# A minibinder against EspF

The surface covered by this minibinder is a mostly helical face of EspF, the ESX-1 secretion-associated protein from Mycolicibacterium. Leucines, valines and a phenylalanine lie along it, bordered by charged side chains.

Target sequence: MTAPFGGKTHDGGNSPIGGGRLEIGAHPDTMRAVSQSLRNVGDDLDGLLPDIKDLIDTVEHEAAKNTSGGSAAPMFSPLLEALGASAGKVRKGIETSSSMCVHHADVLKQLADQFEANEHKNSSKINNIPTTSV

Starting binder, with three helices in 67 residues: MLRRLKRRIRRLFSPEGPEAYPPEALERGNGYLTPEKAEKLADAFRAAEDSDPEEQVEIVEAELDAL

Modelled complex:
């Protein structure tokens, strides 16, 4: 799993966007917005899985509907095999992409929380400059 | 979009009702889905196999429009 884009750019300058690679890199609130968008994408991807299963089940049912043994008519075997292979690859890709979206969203949120905490800590130290200690 | 695709494919199997399917029709097709059309639809799924879900639906629906 690669690190979220722009999660380290706050230490690079005064501009929250000055990291240059992504418009979202240095600002915790922007990082959280992208995190939520990634999670929404992951959830939308997961929502396709039941529909893919339902499509496969429907075609299998229709192909077997008028057979005496409840098995699909032989003329539909190429269709069922092609559908199964195609849907199987897409389903696996959806599951992988959804997992990655959710994982990246979680990491980006954690990084946003860490940057905000570090920024708050650093501001507190600067604002409370000790009068006599180094 | 998958629900529309499912509905369109299901209709290919039973467009006319039960009396349109004498027992021997199962060897020649099921409704509008003749062996030739079933193979064309299978080819569409094969052609779409490496596509993402939206593109896969588009490829298969284009074949359905051509059937």
């Amino acid at each position: 799993m690669t690190a979220p884009f722009g999660g380290k750019t706050h230490d690079g300058g005064n501009s929250p966007i000055g990291g240059g690679r992504l418009e979202i890199g240095a600002h915790p609130d922007t990082m959280r917005a992208v995190s939520q968008s990634l999670r929404n994408v992951g959830d939308d991807l997961d929502g396709l899985l039941p529909d893919i299963k339902d499509l496969i089940d429907t075609v299998e049912h229709e192909a077997a509907k008028n057979t005496s043994g409840g098995s699909a008519a032989p003329m539909f075997s190429p269709l069922l095999e092609a559908l199964g292979a195609s849907a199987g690859k897409v389903r696996k890709g959806i599951e992988t992409s959804s997992s990655m979206c959710v994982h990246h969203a979680d990491v980006l949120k954690q990084l946003a929380d860490q940057f905000e905490a570090n920024e708050h800590k650093n501001s507190s130290k600067i604002n409370n400059i000790p009068t006599t200690s180094v | 979009m998958l629900r529309r695709l499912k509905r369109r494919i299901r209709r290919l199997f039973s467009p006319e009702g039960p009396e349109a399917y004498p027992p021997e029709a199962l060897e020649r097709g099921n409704g509008y889905l003749t062996p030739e059309k079933a193979e064309k639809l299978a080819d569409a799924f094969r052609a779409a196999e490496d596509s993402d879900p939206e593109e896969q639906v588009e490829i298969v629906e284009a074949e359905l429009d051509a059937l």

Structures and reported effects alike come from computer predictions of the interface, not from measurement. Each mutant is built on the template, the best design so far, and compared with it.

## The hydrophobic face

The first mutant tries I9→Y + P53→M; binding to the target drops, per model. In the template, I9 on helix 1 grazes target L55 and V59, while P53 on helix 3 rests against target V90 and I94. Both replacements are larger and may crowd these nonpolar spots, but the mutant's position on EspF is too uncertain to show its contacts.

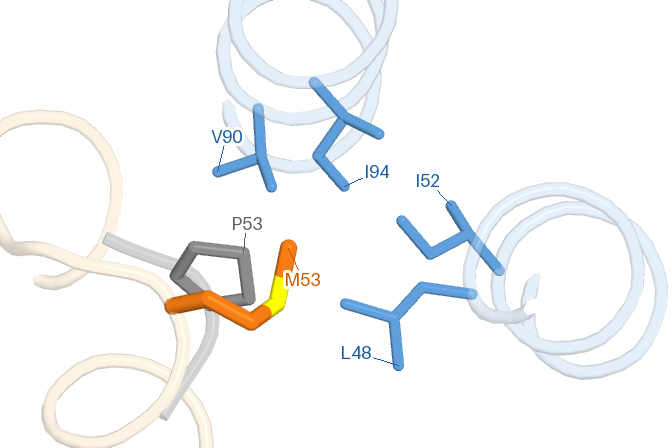
P53→M overlaid on the template's pose near target L48, I52, V90 and I94, with the old side chain gray, the new one orange and the target blue. These views use one predicted model apiece and draw its polar contacts as dashes; the text goes by what most predictions agree on, which may be fewer bonds.

Introduced into helix 2, E39→Q + L41→Y gives a predicted affinity that is compromised. E39 only brushes target P78, whereas L41 meets target L79, leucine against leucine. A bulkier ring with a hydroxyl may suit that contact poorly, although the model cannot place the mutant reliably and the lost charge could also matter.

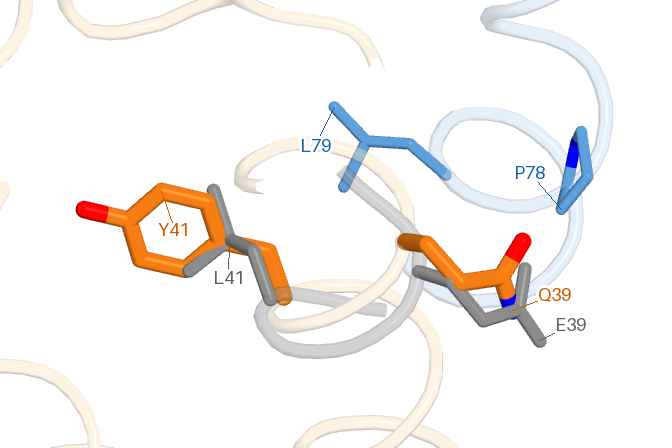
L41→Y and E39→Q with target P78 and L79.

If the binder is edited by A38→W + A48→L, it is expected to bind less strongly. Both alanines belong to helix 2: A38 lies against target F76, and A48 makes no lasting contact. No dependable complex emerges. Where a methyl group already reaches the target's ring, there may be no room for tryptophan.

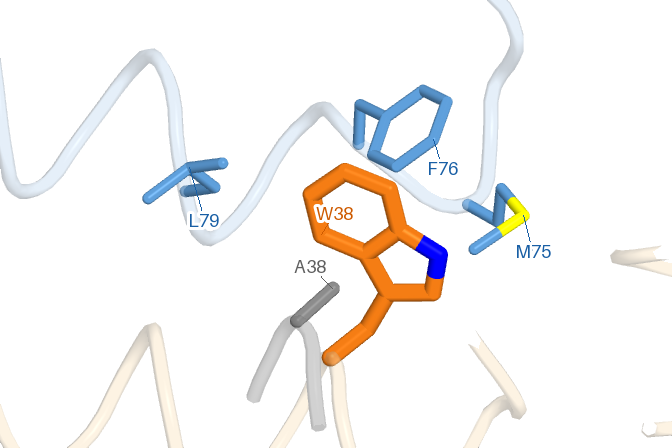
A38→W overlaid on the template's pose beside target M75, F76 and L79.

With I9→V + R46→Y, modelled binding falls. Valine shortens the side chain that skims target L55 and V59, and tyrosine replaces a flexible, charged helix 2 residue that leans on target A82. The docking is uncertain, so neither swap can be singled out.

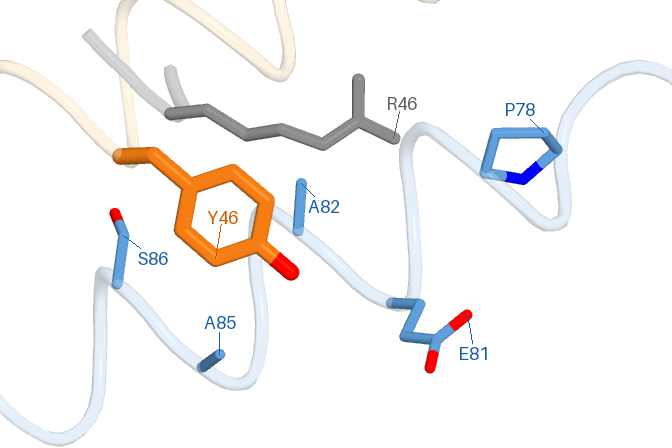
R46→Y with target P78, E81, A82, A85 and S86.

## Helix 1 and the polar border

K6→L + L26→I weakens the predicted affinity. K6 lays its chain along target D54, L55 and T58 and forms a salt bridge with D54, while L26, in the long loop after helix 1, touches target N66. The mutant has no well-defined placement. Leucine at position 6 keeps hydrocarbon but loses the charged tip, a plausible cost beside an aspartate.

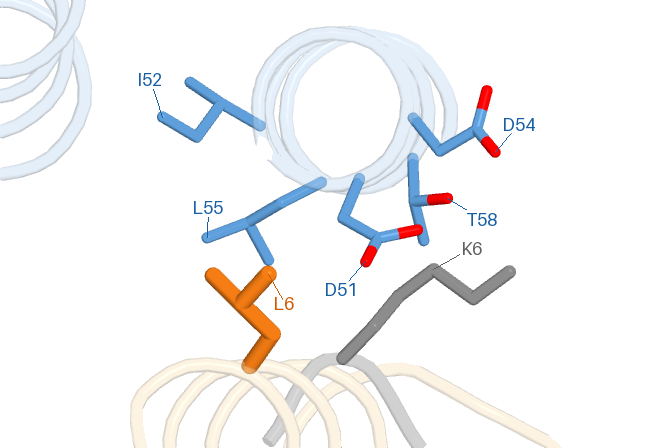
K6→L with target D51, I52, D54, L55 and T58.

A binder carrying S14→W + S51→I should bind less strongly, according to the model. Both serines are in loops; S14 hydrogen-bonds to target K65, and S51 has no regular partner. Tryptophan removes the bonding hydroxyl and isoleucine adds branched bulk to a turn. Either could explain why the complex becomes uncertain.

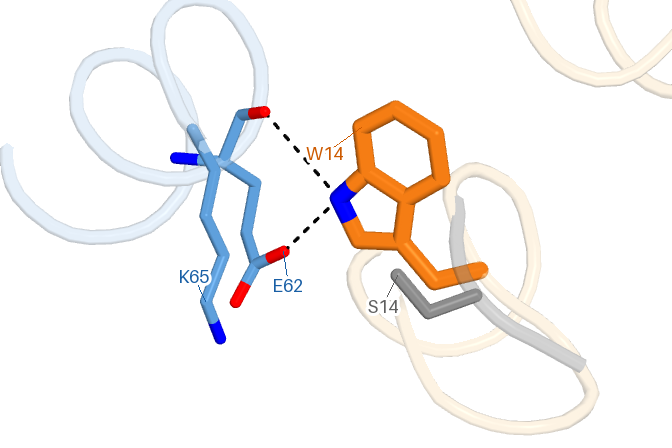
S14→W with target E62 and K65.

The next mutant tries R3→N + A38→P; binding drops, per model. Asparagine cannot keep the salt bridge from R3 to target D51. Proline, lacking a backbone NH, may distort helix 2 where A38 meets target F76. With no trustworthy pose, both explanations remain inferences.

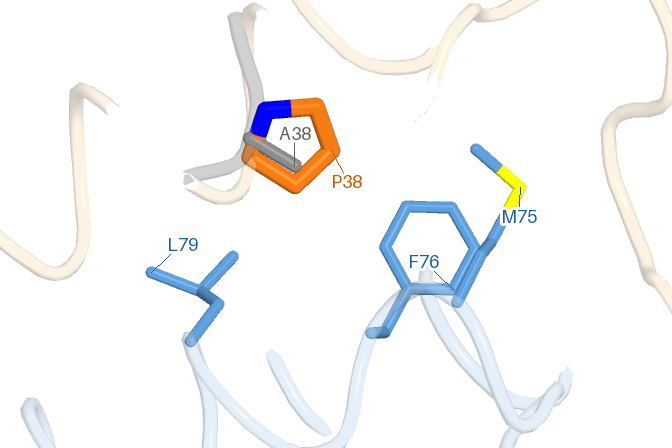
A38→P with target M75, F76 and L79.

Introduced together, K6→R + P23→D gives a computed affinity that is improved. R6 covers target D54, L55 and T58 as lysine did, though the salt bridge to D54 is no longer seen. Loop position 23 stays clear of the target, and binder A42 picks up target P78. These modest changes do not clearly explain the gain. Both swaps enter the template.

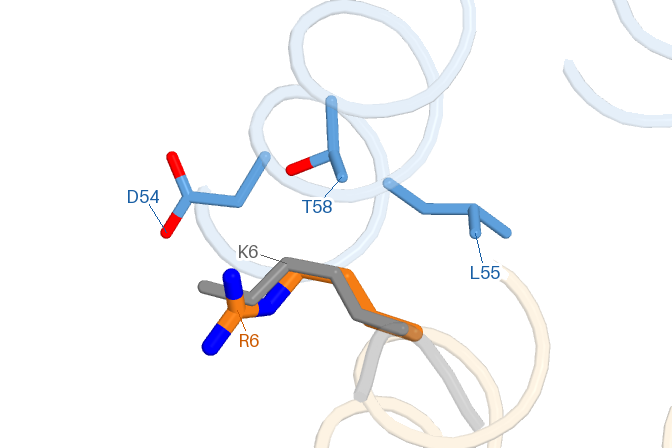
K6→R with target D54, L55 and T58.

If this new template is edited by F13→P + D50→Y, it is predicted to bind far less strongly. F13, at the end of helix 1, spans target V59, E62, A63 and F76, and loop residue D50 pairs with target K89. The swaps remove both a broad aromatic contact and a salt bridge, which probably explains why the model finds no convincing fit.

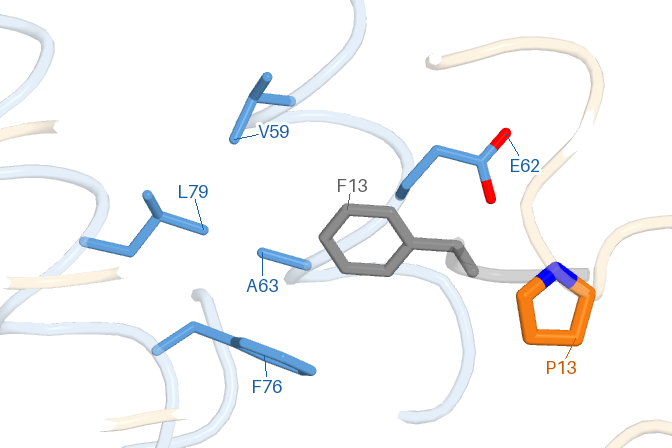
F13→P overlaid on the template's pose among target V59, E62, A63, F76 and L79.

With R3→M + L41→Y, modelled binding falls sharply. Methionine could still lie against target D51 but cannot pair with its charge as R3 does, and tyrosine again replaces the leucine facing target L79. The pose is unreliable. Each position has now changed in two weaker mutants, though never alone.

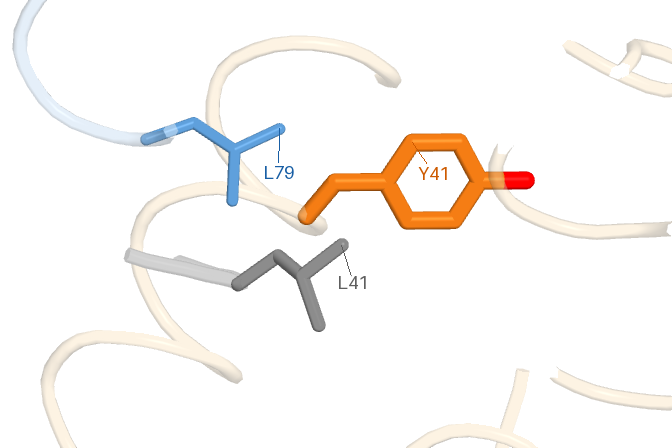
L41→Y overlaid on the template's pose next to target L79.

L5→S + R6→L leaves the predicted affinity badly compromised. L5 makes glancing contact with target L55, and R6 lies across target D54, L55 and T58. Serine gives up nonpolar surface and is a poorer helix former, while leucine again removes the charge at position 6. The model cannot settle where this mutant sits.

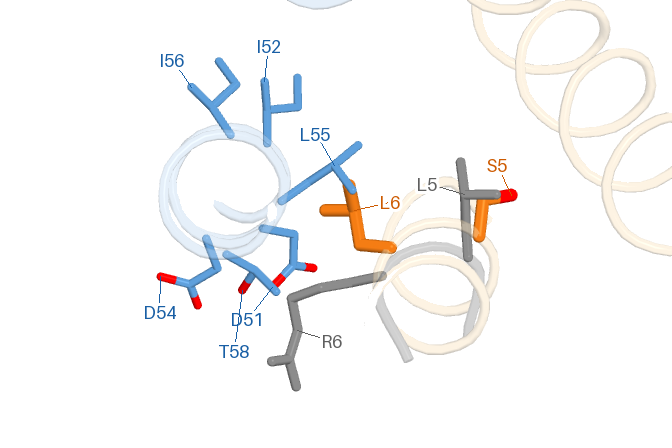
R6→L and L5→S overlaid on the template's pose with target D51, I52, D54, L55, I56 and T58.

## The loops and neighboring helices

Edited by L26→P + S51→A, the binder is expected to bind far more strongly. In this template L26 no longer holds a steady target contact, and P26 has none either; A51 adds just a light touch on target V90. So little new contact hardly accounts for so large a gain. Proline may stiffen the long loop in a useful shape, but the swaps are not separated. Both are carried forward.

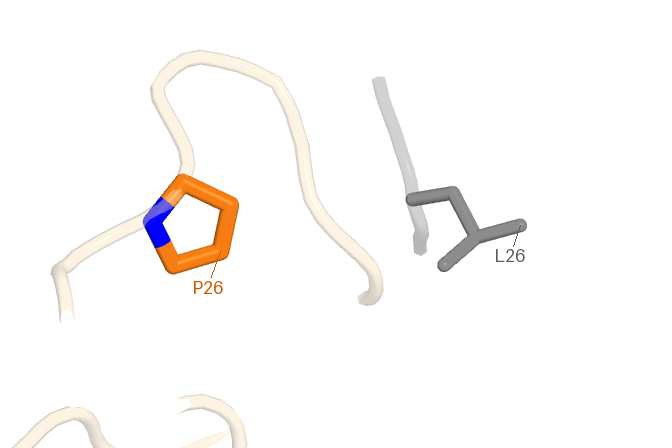
L26→P, with the previous binder overlaid on the new pose and no target residue near enough to draw.

The following mutant tries L5→R + Y21→I; binding drops steeply, per model. Arginine puts a charge where L5 brushes target L55, while loop residue Y21 has no persistent target contact to lose. The complex is poorly defined. As with serine at position 5, a polar replacement may be unwelcome, or Y21 may support the binder's own fold.

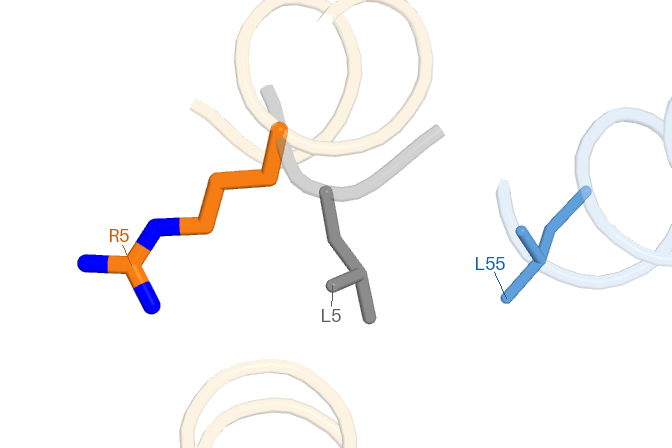
L5→R overlaid on the template's pose beside target L55.

Introduced into the template, A51→L + E63→M gives a much lower computed affinity. A51 only skims target V90, and E63 on helix 3 has no stable target partner, so the old contacts explain little and the new ones cannot be trusted. Isoleucine at position 51 also belongs to a weaker mutant, hinting that this turn prefers a small residue.

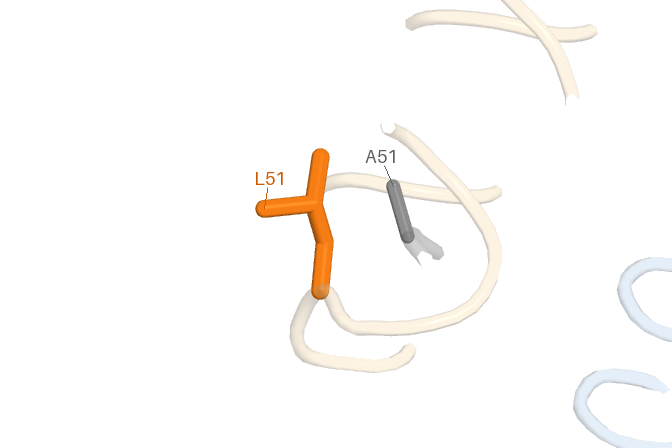
A51→L, with no target residue near enough to draw.

If the template takes R6→Y + P18→S, it is predicted to bind much less strongly. Here R6 hydrogen-bonds to target T58 as well as lying along D54 and L55, and loop residue P18 nestles against target T67, A73 and F76. The mutant's placement is doubtful. Tyrosine lacks arginine's charge and flexibility, and serine gives up proline's rigid nonpolar ring.

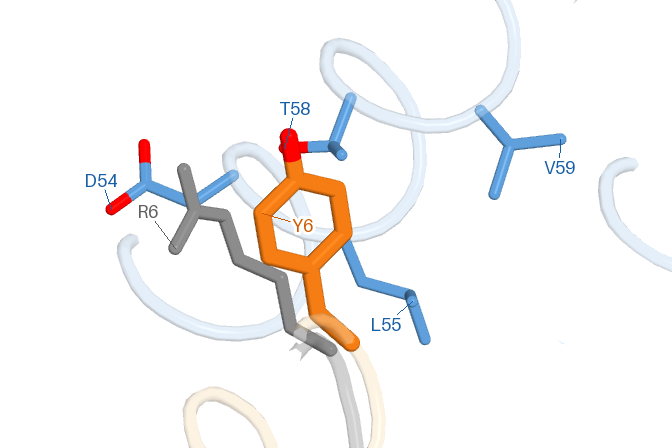
R6→Y overlaid on the template's pose with target D54, L55, T58 and V59.

With P15→G + E19→Q, modelled binding falls a long way. In the template's long loop, the P15 backbone hydrogen-bonds to target K65, while E19 touches target T67 and S68 and bonds to both the backbone and side chain of S68. Neither replacement keeps a steady contact, and binder L2 newly reaching target L48 does not compensate. Glycine may loosen the loop, or glutamine may be a weaker hydrogen-bond acceptor than glutamate.

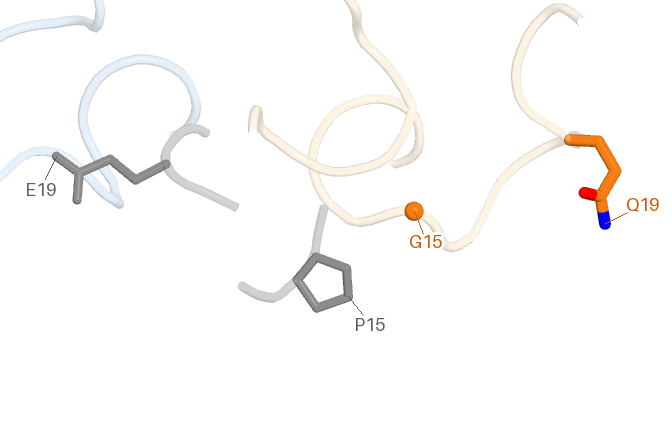
E19→Q and P15→G, with the template overlaid on the mutant's pose and no target residue near enough to draw.

Placed in helix 3, P53→L + Q56→F improves the predicted affinity. L53 keeps target V90 but lets go of I94. F56 trades glutamine's hydrogen bond to target S86 for contact with target L55, S86, A87 and V90. Binder L2 and F13 gain target I52 and V59 respectively, while binder A42, F45 and R46 lose target P78, S86 and A82 respectively. The ring's broad, largely nonpolar contact is a plausible source of the gain, although F56 is never tested alone. Both swaps are kept.

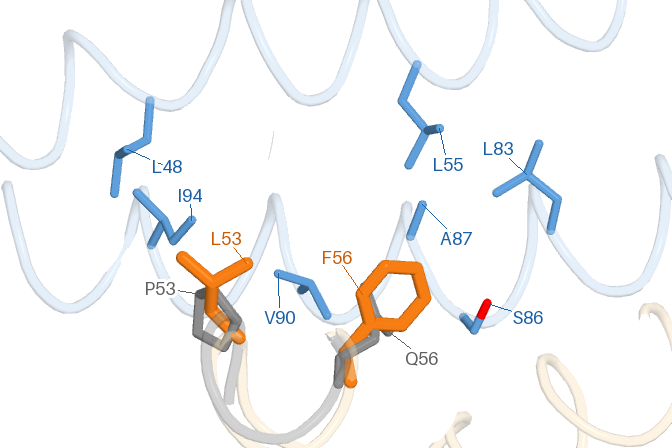
Q56→F and P53→L with target L48, L55, L83, S86, A87, V90 and I94.

## The whole interface

The best design carries K6→R + P23→D + L26→P + S51→A + P53→L + Q56→F. It is predicted to bind far better than the starting binder, with a confidently modelled interface.

Final sequence: MLRRLRRRIRRLFSPEGPEAYPDEAPERGNGYLTPEKAEKLADAFRAAEDADLEEFVEIVEAELDAL

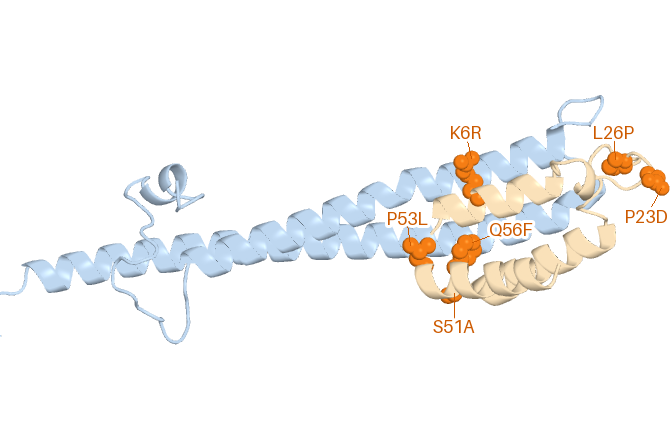
The final complex, with the target pale blue, the binder pale orange and side chains that differ from the start as orange spheres.

The predictions favor a hydrophobic center built around three binder phenylalanines: F13 against target V59 and F76, F45 against target L79, A82 and L83, and F56 against target L55, A87 and V90. Binder leucines 2, 33, 41 and 53 cover target I52, F76, L79 and V90 respectively, and small A38 sits close to target F76.

Around that center, the models favor long, positive side chains at binder positions 3 and 6, facing target D51 and D54, and acidic ones at 49 and 50, facing target K89. They also favor a small residue at binder position 51 and a long loop that retains P15, P18 and E19 and includes P26.

Swaps to avoid, as far as these paired mutants can tell, are those that neutralize binder positions 3 or 6, make position 5 polar, add bulk at 38, 41 or 51, or put proline at 13 or 38.